# Interface mutations in a nanobody designed against RutF

The target is the FMN reductase (NADH) RutF of *Ancylobacter novellus*.

Target sequence: MARSAPLDETNSGAAKAPAISREQYRDAMARLGAAVTIVTTDGPGGRAGFTASAVCSVTDSPPTLLVCLNKSSSAAHAVHANGVVCVNTLAAGHEALSNLFGGRTPPEERFAAGQWHTSATGAPILVGAVVAFDCRIVKTVEVGTHDVLFCEVVGLAEGGGREGLIYFSRRYHAVAGTPEG

Starting nanobody, numbered sequentially along the chain: EVQLLESGGGEVQPGGSLRLSCAASGFTAEYYVESWYRQAPGKQREWVSTIRQGGNTLYAESVKGRFTISRDNAKNTLYLQMSSLRAEDTAVYYCAKGTLSRIKSDGRLRRGVYWGQGTLVTVKP

Computed backbone of the complex, before any changes:
Amino acid sequence: MARSAPLDETNSGAAKAPAISREQYRDAMARLGAAVTIVTTDGPGGRAGFTASAVCSVTDSPPTLLVCLNKSSSAAHAVHANGVVCVNTLAAGHEALSNLFGGRTPPEERFAAGQWHTSATGAPILVGAVVAFDCRIVKTVEVGTHDVLFCEVVGLAEGGGREGLIYFSRRYHAVAGTPEG
Amino acid sequence: EVQLLESGGGEVQPGGSLRLSCAASGFTAEYYVESWYRQAPGKQREWVSTIRQGGNTLYAESVKGRFTISRDNAKNTLYLQMSSLRAEDTAVYYCAKGTLSRIKSDGRLRRGVYWGQGTLVTVKP
């Protein structure tokens, strides 16, 4: 039997596979679809918050979620120094508030656009959230431009919101809840 | 009752080293996070570094690789080892501590936020 195909399957001179650009990646991720949250904190570093859709349950033993935080975020230093966060799951109607916490608006102006009360950890809880996860940060792992925060949930609050808010294809979508309570 | 006291500041030549200490007294907490901040003349206080209970450490980009945060659990003392010091590191350095504790009688969380008075670090031009 002749070796009609080289075992090395040479790709010498083959076109290089193009790297995935930041724009290609962001376009693809926009179609993943995700719940929208506002992550808040308070403590030695002061009161701060940011909009996040990169939130995921990790385990229920102990109850733990993760949050991805851009290191360049104006909230980053406060989050690190405070060591606590509240993850406020947004409801239909929170689109403008989400944009404020995702932009460059000063913290006092951002918080003035919503109603808040204080969690047991000291982090702000959004009135009207679907659910709020009150957390202490137990570990942080740096990945590129972001820090992955591993957050143990130490309290839960229901804010009365009934329709969830999803971000998909760069637009907000309300997701109907249970019609009956 | 709760006090944080910084020490170890002083004058140093560029490229030199200092170790700052923050002794804590009156503290009892199930969860805590400790940080160093600094404030240069005419500037806002800026975050430098954080260490969590369990040893996870975080640094501002401006000090990464030059500063090391640590603590001595037996002495309840926080440290900042500073090396390769530059003129822009001149500032008053503050330690800060955030705490959470469960109240045994009802299970509610009690939080604390504490600051030291600061220690001056001067890096000569």
């Amino acid at each position: 039997m002749a070796r009609s195909a080289p075992l090395d399957e040479t790709n010498s001179g083959a076109a290089k596979a193009p790297a995935i650009s930041r724009e290609q990646y962001r376009d693809a991720m926009a179609r993943l679809g995700a719940a929208v949250t506002i992550v808040t904190t308070d403590g030695p570093g002061g009161r701060a918050g940011f909009t996040a859709s990169a939130v995921c349950s990790v385990t229920d033993s102990p109850p733990t979620l993760l949050v991805c935080l851009n290191k360049s975020s104006s909230a980053a230093h406060a989050v690190h120094a405070n060591g606590v966060v509240c993850v406020n799951t947004l409801a239909a109607g929170h689109e403008a508030l989400s944009n404020l916490f995702g932009g460059r608006t000063p913290p006092e102006e951002r918080f003035a656009a919503g109603q808040w009360h204080t969690s047991a950890t000291g982090a702000p809880i959004l009135v009207g959230a679907v659910v709020a996860f009150d957390c202490r940060i137990v570990k942080t792992v740096e990945v590129g431009t972001h820090d992955v925060l591993f957050c143990e949930v130490v309290g839960l609050a229901e804010g009365g919101g009934r329709e969830g808010l999803i971000y998909f294809s760069r637009r907000y979508h309300a997701v109907a809840g249970t019609p009956e309570g | 009752e709760v006090q944080l006291l910084e020490s170890g500041g002083g004058e140093v030549q560029p490229g030199g080293s200092l170790r700052l200490s923050c002794a804590a007294s009156g503290f009892t907490a199930e969860y805590y996070v400790e940080s160093w901040y600094r404030q240069a003349p005419g500037k806002q206080r800026e975050w430098v570094s954080t260490i969590r209970q369990g040893g996870n450490t975080l640094y501002a980009e401006s000090v990464k690789g030059r500063f090391t945060i640590s603590r001595d659990n037996a002495k309840n003392t926080l440290y900042l080892q500073m090396s390769s010091l530059r003129a822009e590191d001149t500032a008053v350095y503050y330690c800060a501590k955030g705490t959470l504790s469960r109240i045994k009688s009802d299970g509610r969380l009690r939080r604390g936020v504490y600051w030291g008075q600061g220690t001056l670090v001067t890096v000569k031009p």

All structures and outcomes here are computed predictions, and none rests on measurement.

## The CDR1 and CDR2 faces and their CDR3 partners

Round 1 introduces V33I/R111N into the starting design, the initial baseline. Binder Val33 grazes target residues His80 to Gly83, and Arg111 rests against target Gly122. Against the baseline, the pair likely loses heavily on binding. No reliable pose emerges, so contacts cannot explain the loss.

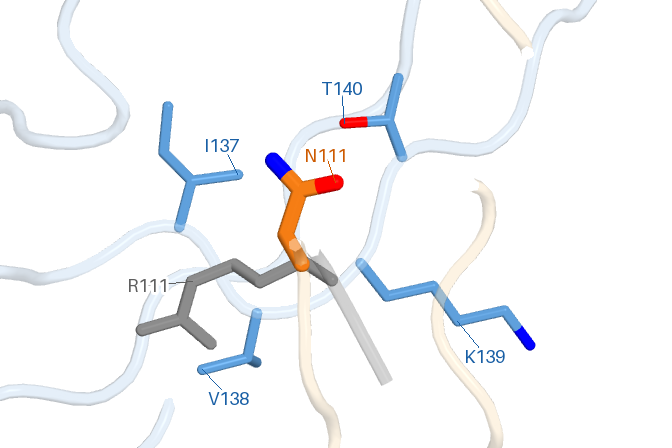
R111N near target Ile137 to Thr140, with the old binder overlaid on the new pose (old side chain gray, new orange, target residues blue). The close-ups each come from a single predicted structure, whose polar contacts are dashed; the discussion ignores those that don't recur across predictions.

Round 2 tests R52H/R111K. Binder Arg52 touches target Ile137 and hydrogen-bonds to Thr140, while Arg111 meets target Gly122. The variant is predicted to underperform the baseline badly. In a shifted pose, His52 bonds to the target backbone at Asn82 and Gly83, and Lys111 forms a salt bridge with target Asp42. These gains may not repay the backbone hydrogen bonds lost by binder Tyr31 and Asn56.

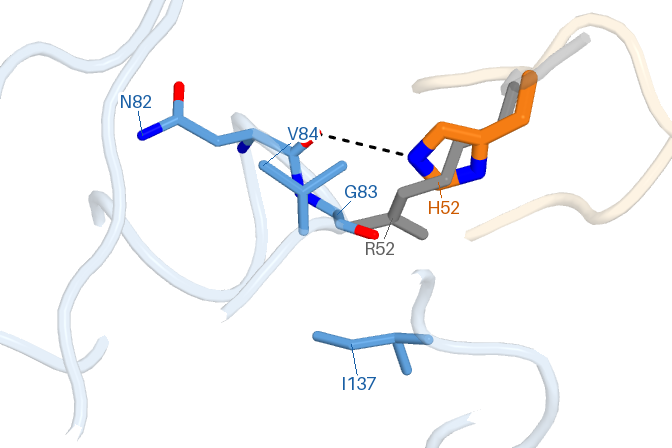
R52H near target Asn82, Gly83 and Ile137, with the old binder overlaid on the new pose.

In round 3, E30D/R52F changes binder Glu30, which lacks a stable contact, and the same Arg52. The pair likely disfavors complex formation. Asp30 brushes target Arg136, and Phe52 lies against target Ile137 and Thr140. The ring cannot replace arginine's hydrogen bond, which may contribute.

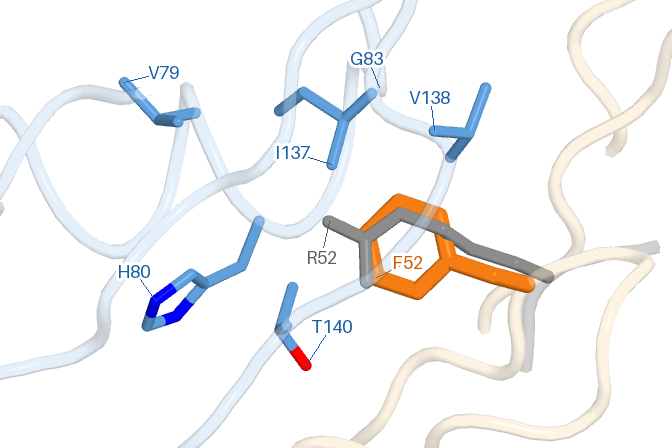
R52F near target His80, Ile137 and Thr140.

Round 4, R52H/G98L, again replaces binder Arg52, along with Gly98, which scarcely reaches target Pro44. The combination seems favorable to predicted binding and becomes the baseline. His52 keeps the contact with target Ile137 and bonds to the backbone of His80, while Leu98 covers target Pro44 and Val84. Binder Tyr37 also engages target Pro44 and Gly45. Leucine plausibly fills a nonpolar gap, although neither mutation is isolated.

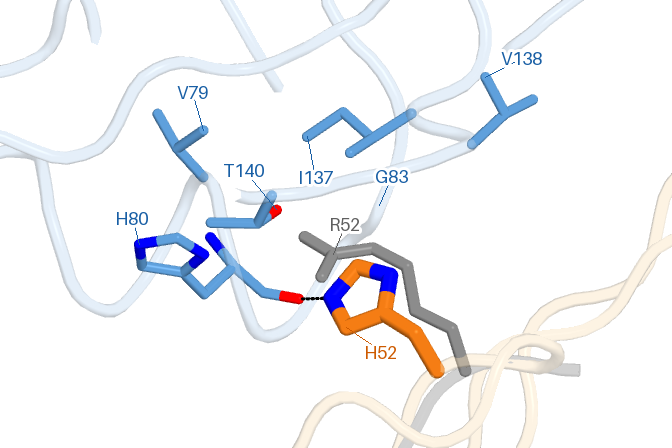
R52H near target His80, Gly83 and Ile137.

## The surface around target Pro44 and His80

Round 5 applies H52Q/L98G to the binder residues facing target His80 and Ile137, and Pro44 and Val84, respectively. The variant shows greatly reduced binding in the prediction. Its pose is too uncertain to interpret, though glycine has no side chain to replace leucine's packing.

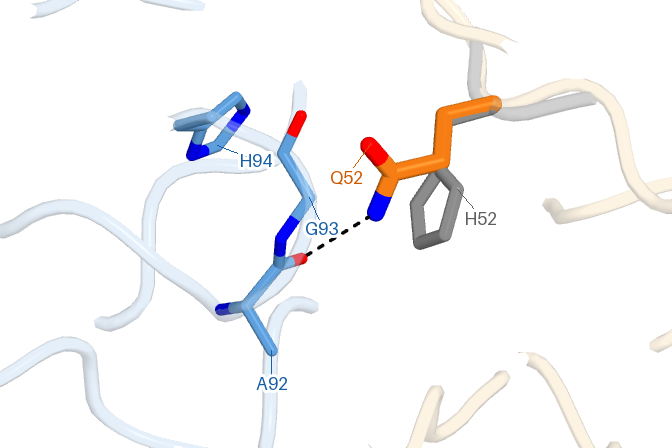
H52Q near target Ala92, Gly93 and His94, with the old binder overlaid on the new pose.

Round 6, H52I/A96S/L98W, alters those two positions and binder Ala96, which touches target Pro44. These mutations are expected to make the nanobody bind far worse. Ile52 meets target His80 and Thr140 without a hydrogen bond, Ser96 disengages, and Trp98 spans target Pro44, Gly45 and Ala81. The pose shifts, perhaps to accommodate the bulky indole, and binder Tyr31 loses its bonds to target Gly83 and Ile137.

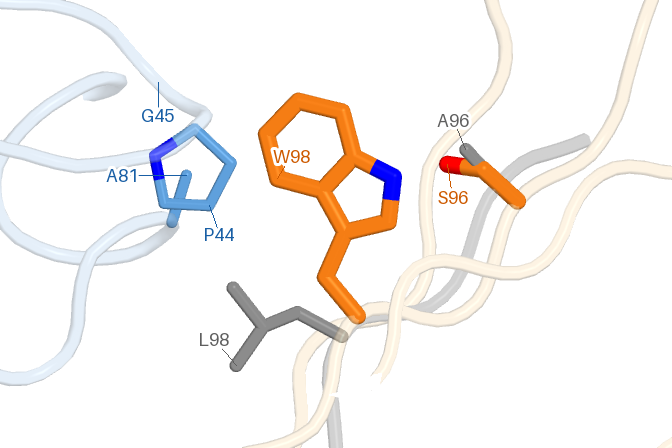
A96S/L98W near target Pro44, Gly45 and Ala81, with the old binder overlaid on the new pose.

Round 7 tests V33Y/R111H. Binder Val33 still grazes target His80 to Gly83, while Arg111 now bonds to the target backbone at Asp42 and Thr121. The pair likely loses to the baseline on binding by a wide margin. The nanobody docks differently, with Tyr33 bonding to target Asp147 and His111 lacking a steady partner. The original arrangement may have little room at position 33.

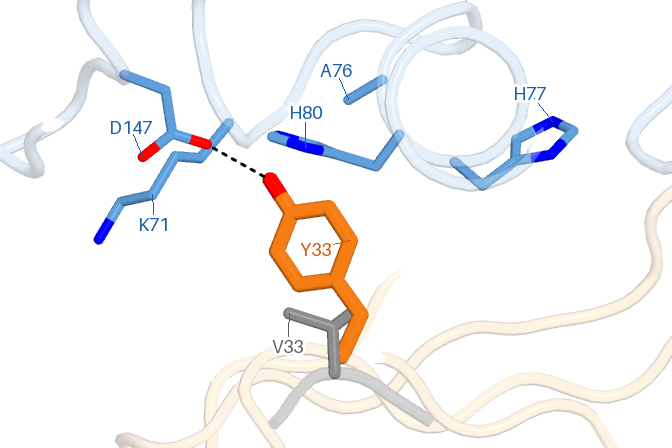
V33Y near target Ala76, His80 and Asp147, with the old binder overlaid on the new pose.

In round 8, T50L/H52L replaces binder Thr50, which sits against target Ala81, and His52, which bonds to target His80. Predicted binding falls far below the baseline. No dependable pose results, so crowding at position 50 and loss of the histidine's bond remain conjectures.

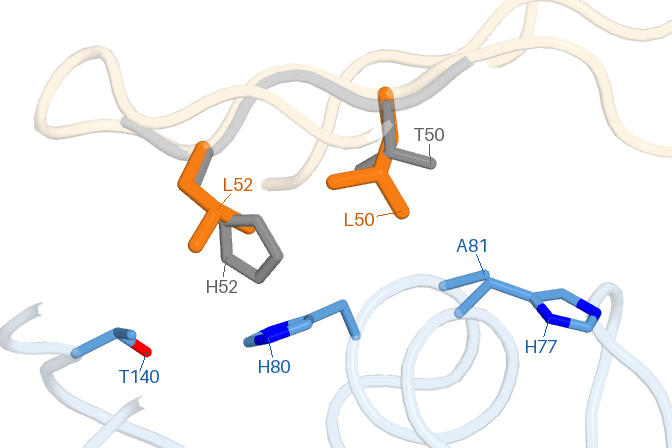
T50L/H52L near target His77, His80 and Ala81, with the old binder overlaid on the new pose.

## The target strand at Thr140 and the CDR3 flank

Round 9 combines N56S/L58F/R111K. Binder Asn56 skims target Thr140, Leu58 touches target His80, and Arg111 bonds to target Asp42 and Thr121. The set likely favors complex formation and is carried forward. Ser56 bonds to the backbone of target Thr140, and Phe58 reaches both His80 and Thr140. Lys111 rests on target Thr121 and Gly122 without arginine's bonds. The broader aromatic surface may help, but the credit belongs to the set.

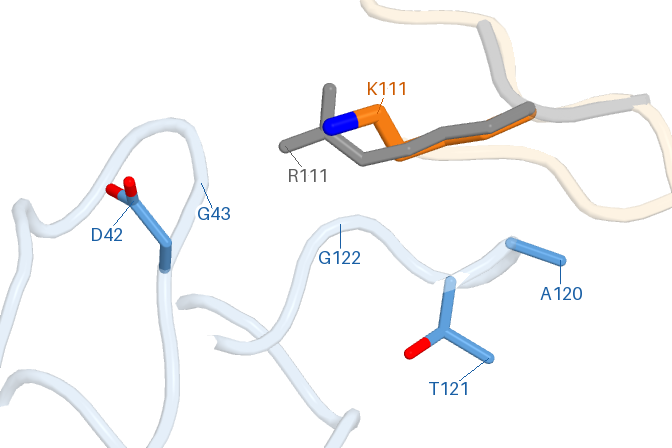
R111K near target Asp42, Thr121 and Gly122.

Round 10 introduces H52Q/L98A/R102Y. Binder His52 and Arg102 bond to the target backbone at His80 and Val154, respectively, and Leu98 now only brushes target Pro44, Asn82 and Val84. The set appears unfavorable to predicted binding. Gln52 retains the bond to target His80 and Ala98 touches target Pro44, but Tyr102 merely grazes Val154. That missing backbone bond is one possible cause.

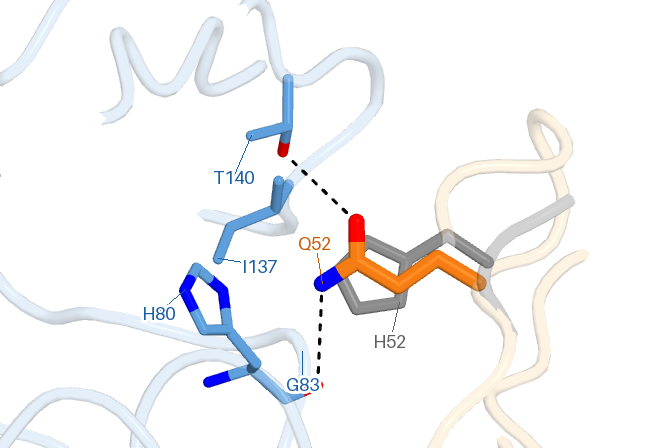
H52Q near target His80, Ile137 and Thr140.

Round 11, S56N/I103G, changes binder Ser56, bonded to target Thr140, and Ile103, which has no lasting contact. The variant shows slightly improved predicted binding and becomes the baseline. Asn56 keeps the backbone bond and adds packing against Thr140, perhaps through its longer reach. Gly103 makes no steady contact, so any effect from it is probably indirect.

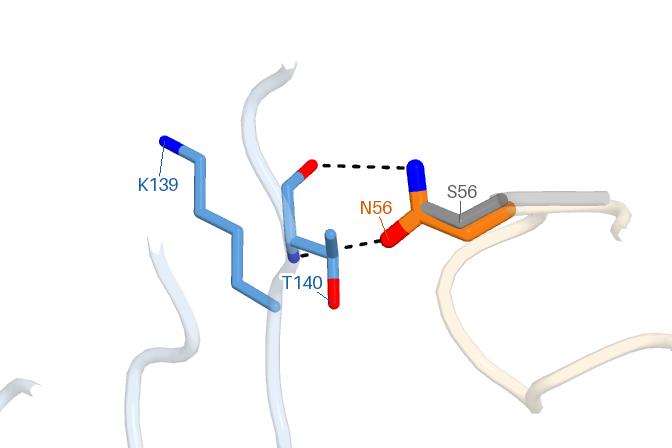
S56N near target Lys139 and Thr140.

In round 12, K104A/R108A removes two positive binder side chains, neither in steady contact with the target. The nanobody is predicted to bind about as well as before, and the baseline stays. Neither alanine engages the target, and the charges seem dispensable for this interface.

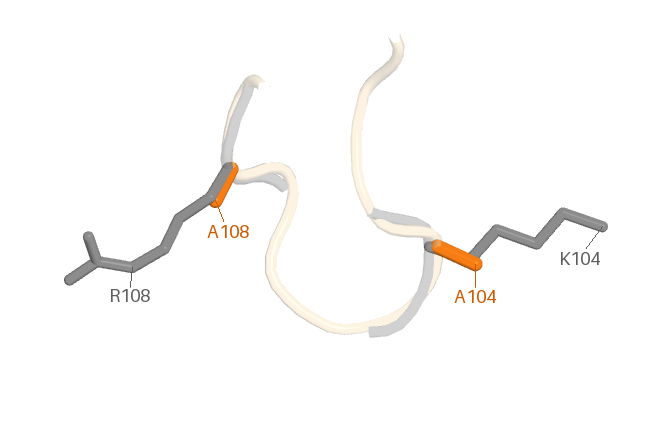
K104A/R108A, with no target residue close enough to draw.

Round 13 tests H52N/K111A, where binder His52 bonds to target His80 and Lys111 lies along target Thr121 and Gly122. Against the baseline, the pair likely loses on binding. Asn52 only skims target Thr140, suggesting that it is too short to keep the His80 bond. Ala111 still touches target Thr121 and gains a main-chain bond to Ala120, apparently without compensating.

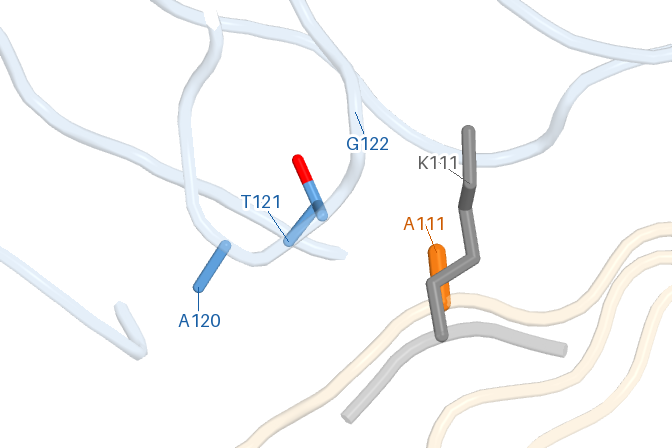
K111A near target Ala120, Thr121 and Gly122.

## CDR2 packing and the target loop at Thr121

Round 14 applies T50Y/L109M/K111V. Binder Thr50 contacts target His80 and Ala81, Leu109 contacts target Ala120 and Val154, and Lys111 contacts target Thr121 and Gly122. The variant is computed to underperform the baseline severely. In a different pose, Tyr50 bonds to the backbone of target Lys71, while Met109 and Val111 lie near target Val138. Tyrosine may be too large for threonine's place against the helix.

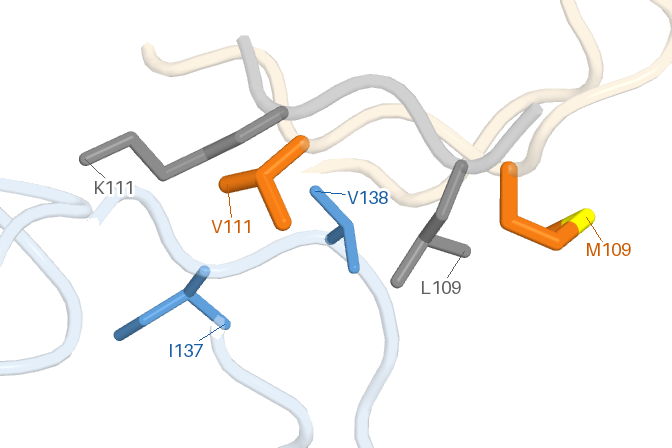
L109M/K111V near target Ile137 and Val138, with the old binder overlaid on the new pose.

Round 15, N56S/K111R, revisits binder Asn56, on target Thr140, and Lys111, on target Thr121 and Gly122. It likely leaves complex formation essentially unaffected and is not retained. Ser56 loosens from Thr140, whereas Arg111 adds a bond to the Thr121 backbone. The effects may cancel, or both may be small.

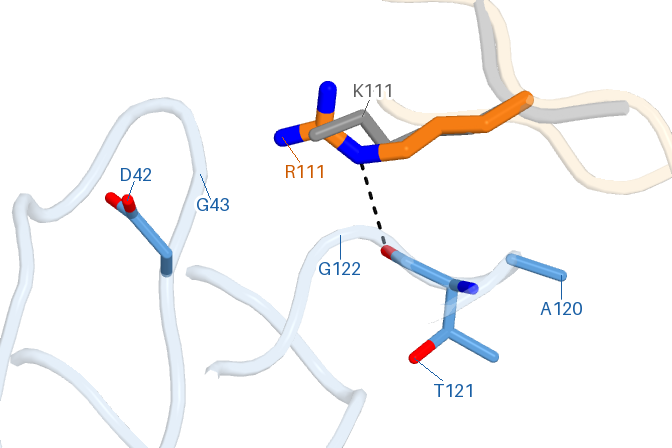
K111R near target Asp42, Thr121 and Gly122.

In round 16, N56F/F58L replaces binder Asn56, bonded to target Thr140, and Phe58, which spans target His80 and Thr140. The pair seems unfavorable to modelled binding. Phe56 touches Thr140 without a hydrogen bond, and Leu58 reaches only His80. This patch may prefer a polar group at binder position 56 and the ring at 58.

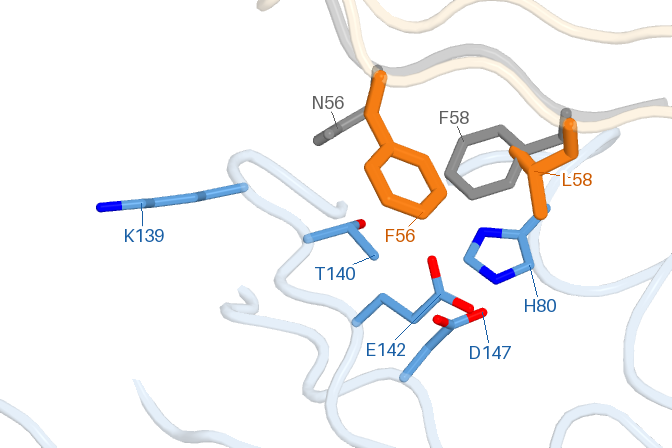
N56F/F58L near target His80, Lys139 and Thr140.

Round 17 introduces T50M/K111S/V113L. Binder Thr50 meets target His80 and Ala81, Lys111 meets target Thr121 and Gly122, and Val113 meets target Pro44. The variant shows sharply reduced predicted binding. Without a trustworthy pose, the cause remains unresolved.

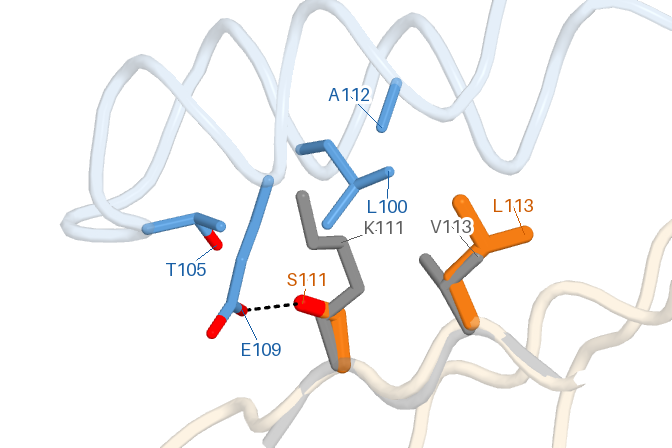
K111S/V113L near target Leu100, Thr105 and Glu109, with the old binder overlaid on the new pose.

## The interface as a whole

The best design is that of round 11. It carries R52H/L58F/G98L/I103G/R111K, has a confidently modelled interface, and is predicted to bind far better than the start.

Final sequence: EVQLLESGGGEVQPGGSLRLSCAASGFTAEYYVESWYRQAPGKQREWVSTIHQGGNTFYAESVKGRFTISRDNAKNTLYLQMSSLRAEDTAVYYCAKLTLSRGKSDGRLRKGVYWGQGTLVTVKP

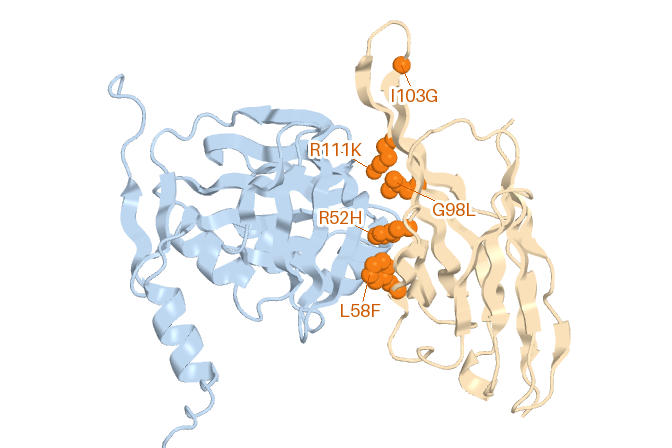
The final complex, with the target pale blue, the binder pale orange and side chains that differ from the start as orange spheres.

The predictions favor nonpolar cover for target Pro44, supplied by binder Tyr37, Leu98, Val113 and Trp115. They also favor hydrogen bonds to the target backbone: from binder Tyr31 to Gly83 and Ile137, from His52 to His80, from Arg102 to Val154, and from a small polar residue at 56 to Thr140. An aromatic ring at binder position 58 spans target His80 and Thr140. Around target Ala120 to Gly122, binder Leu100 and Leu109 provide packing alongside a long basic residue at 111, either lysine or arginine.

The predictions argue against enlarging binder Val33 or Thr50, replacing His52, moving to a very small or very bulky residue at 98, or giving up the long side chain at 111. Since every mutation is tested alongside others, these preferences remain inferences from combinations.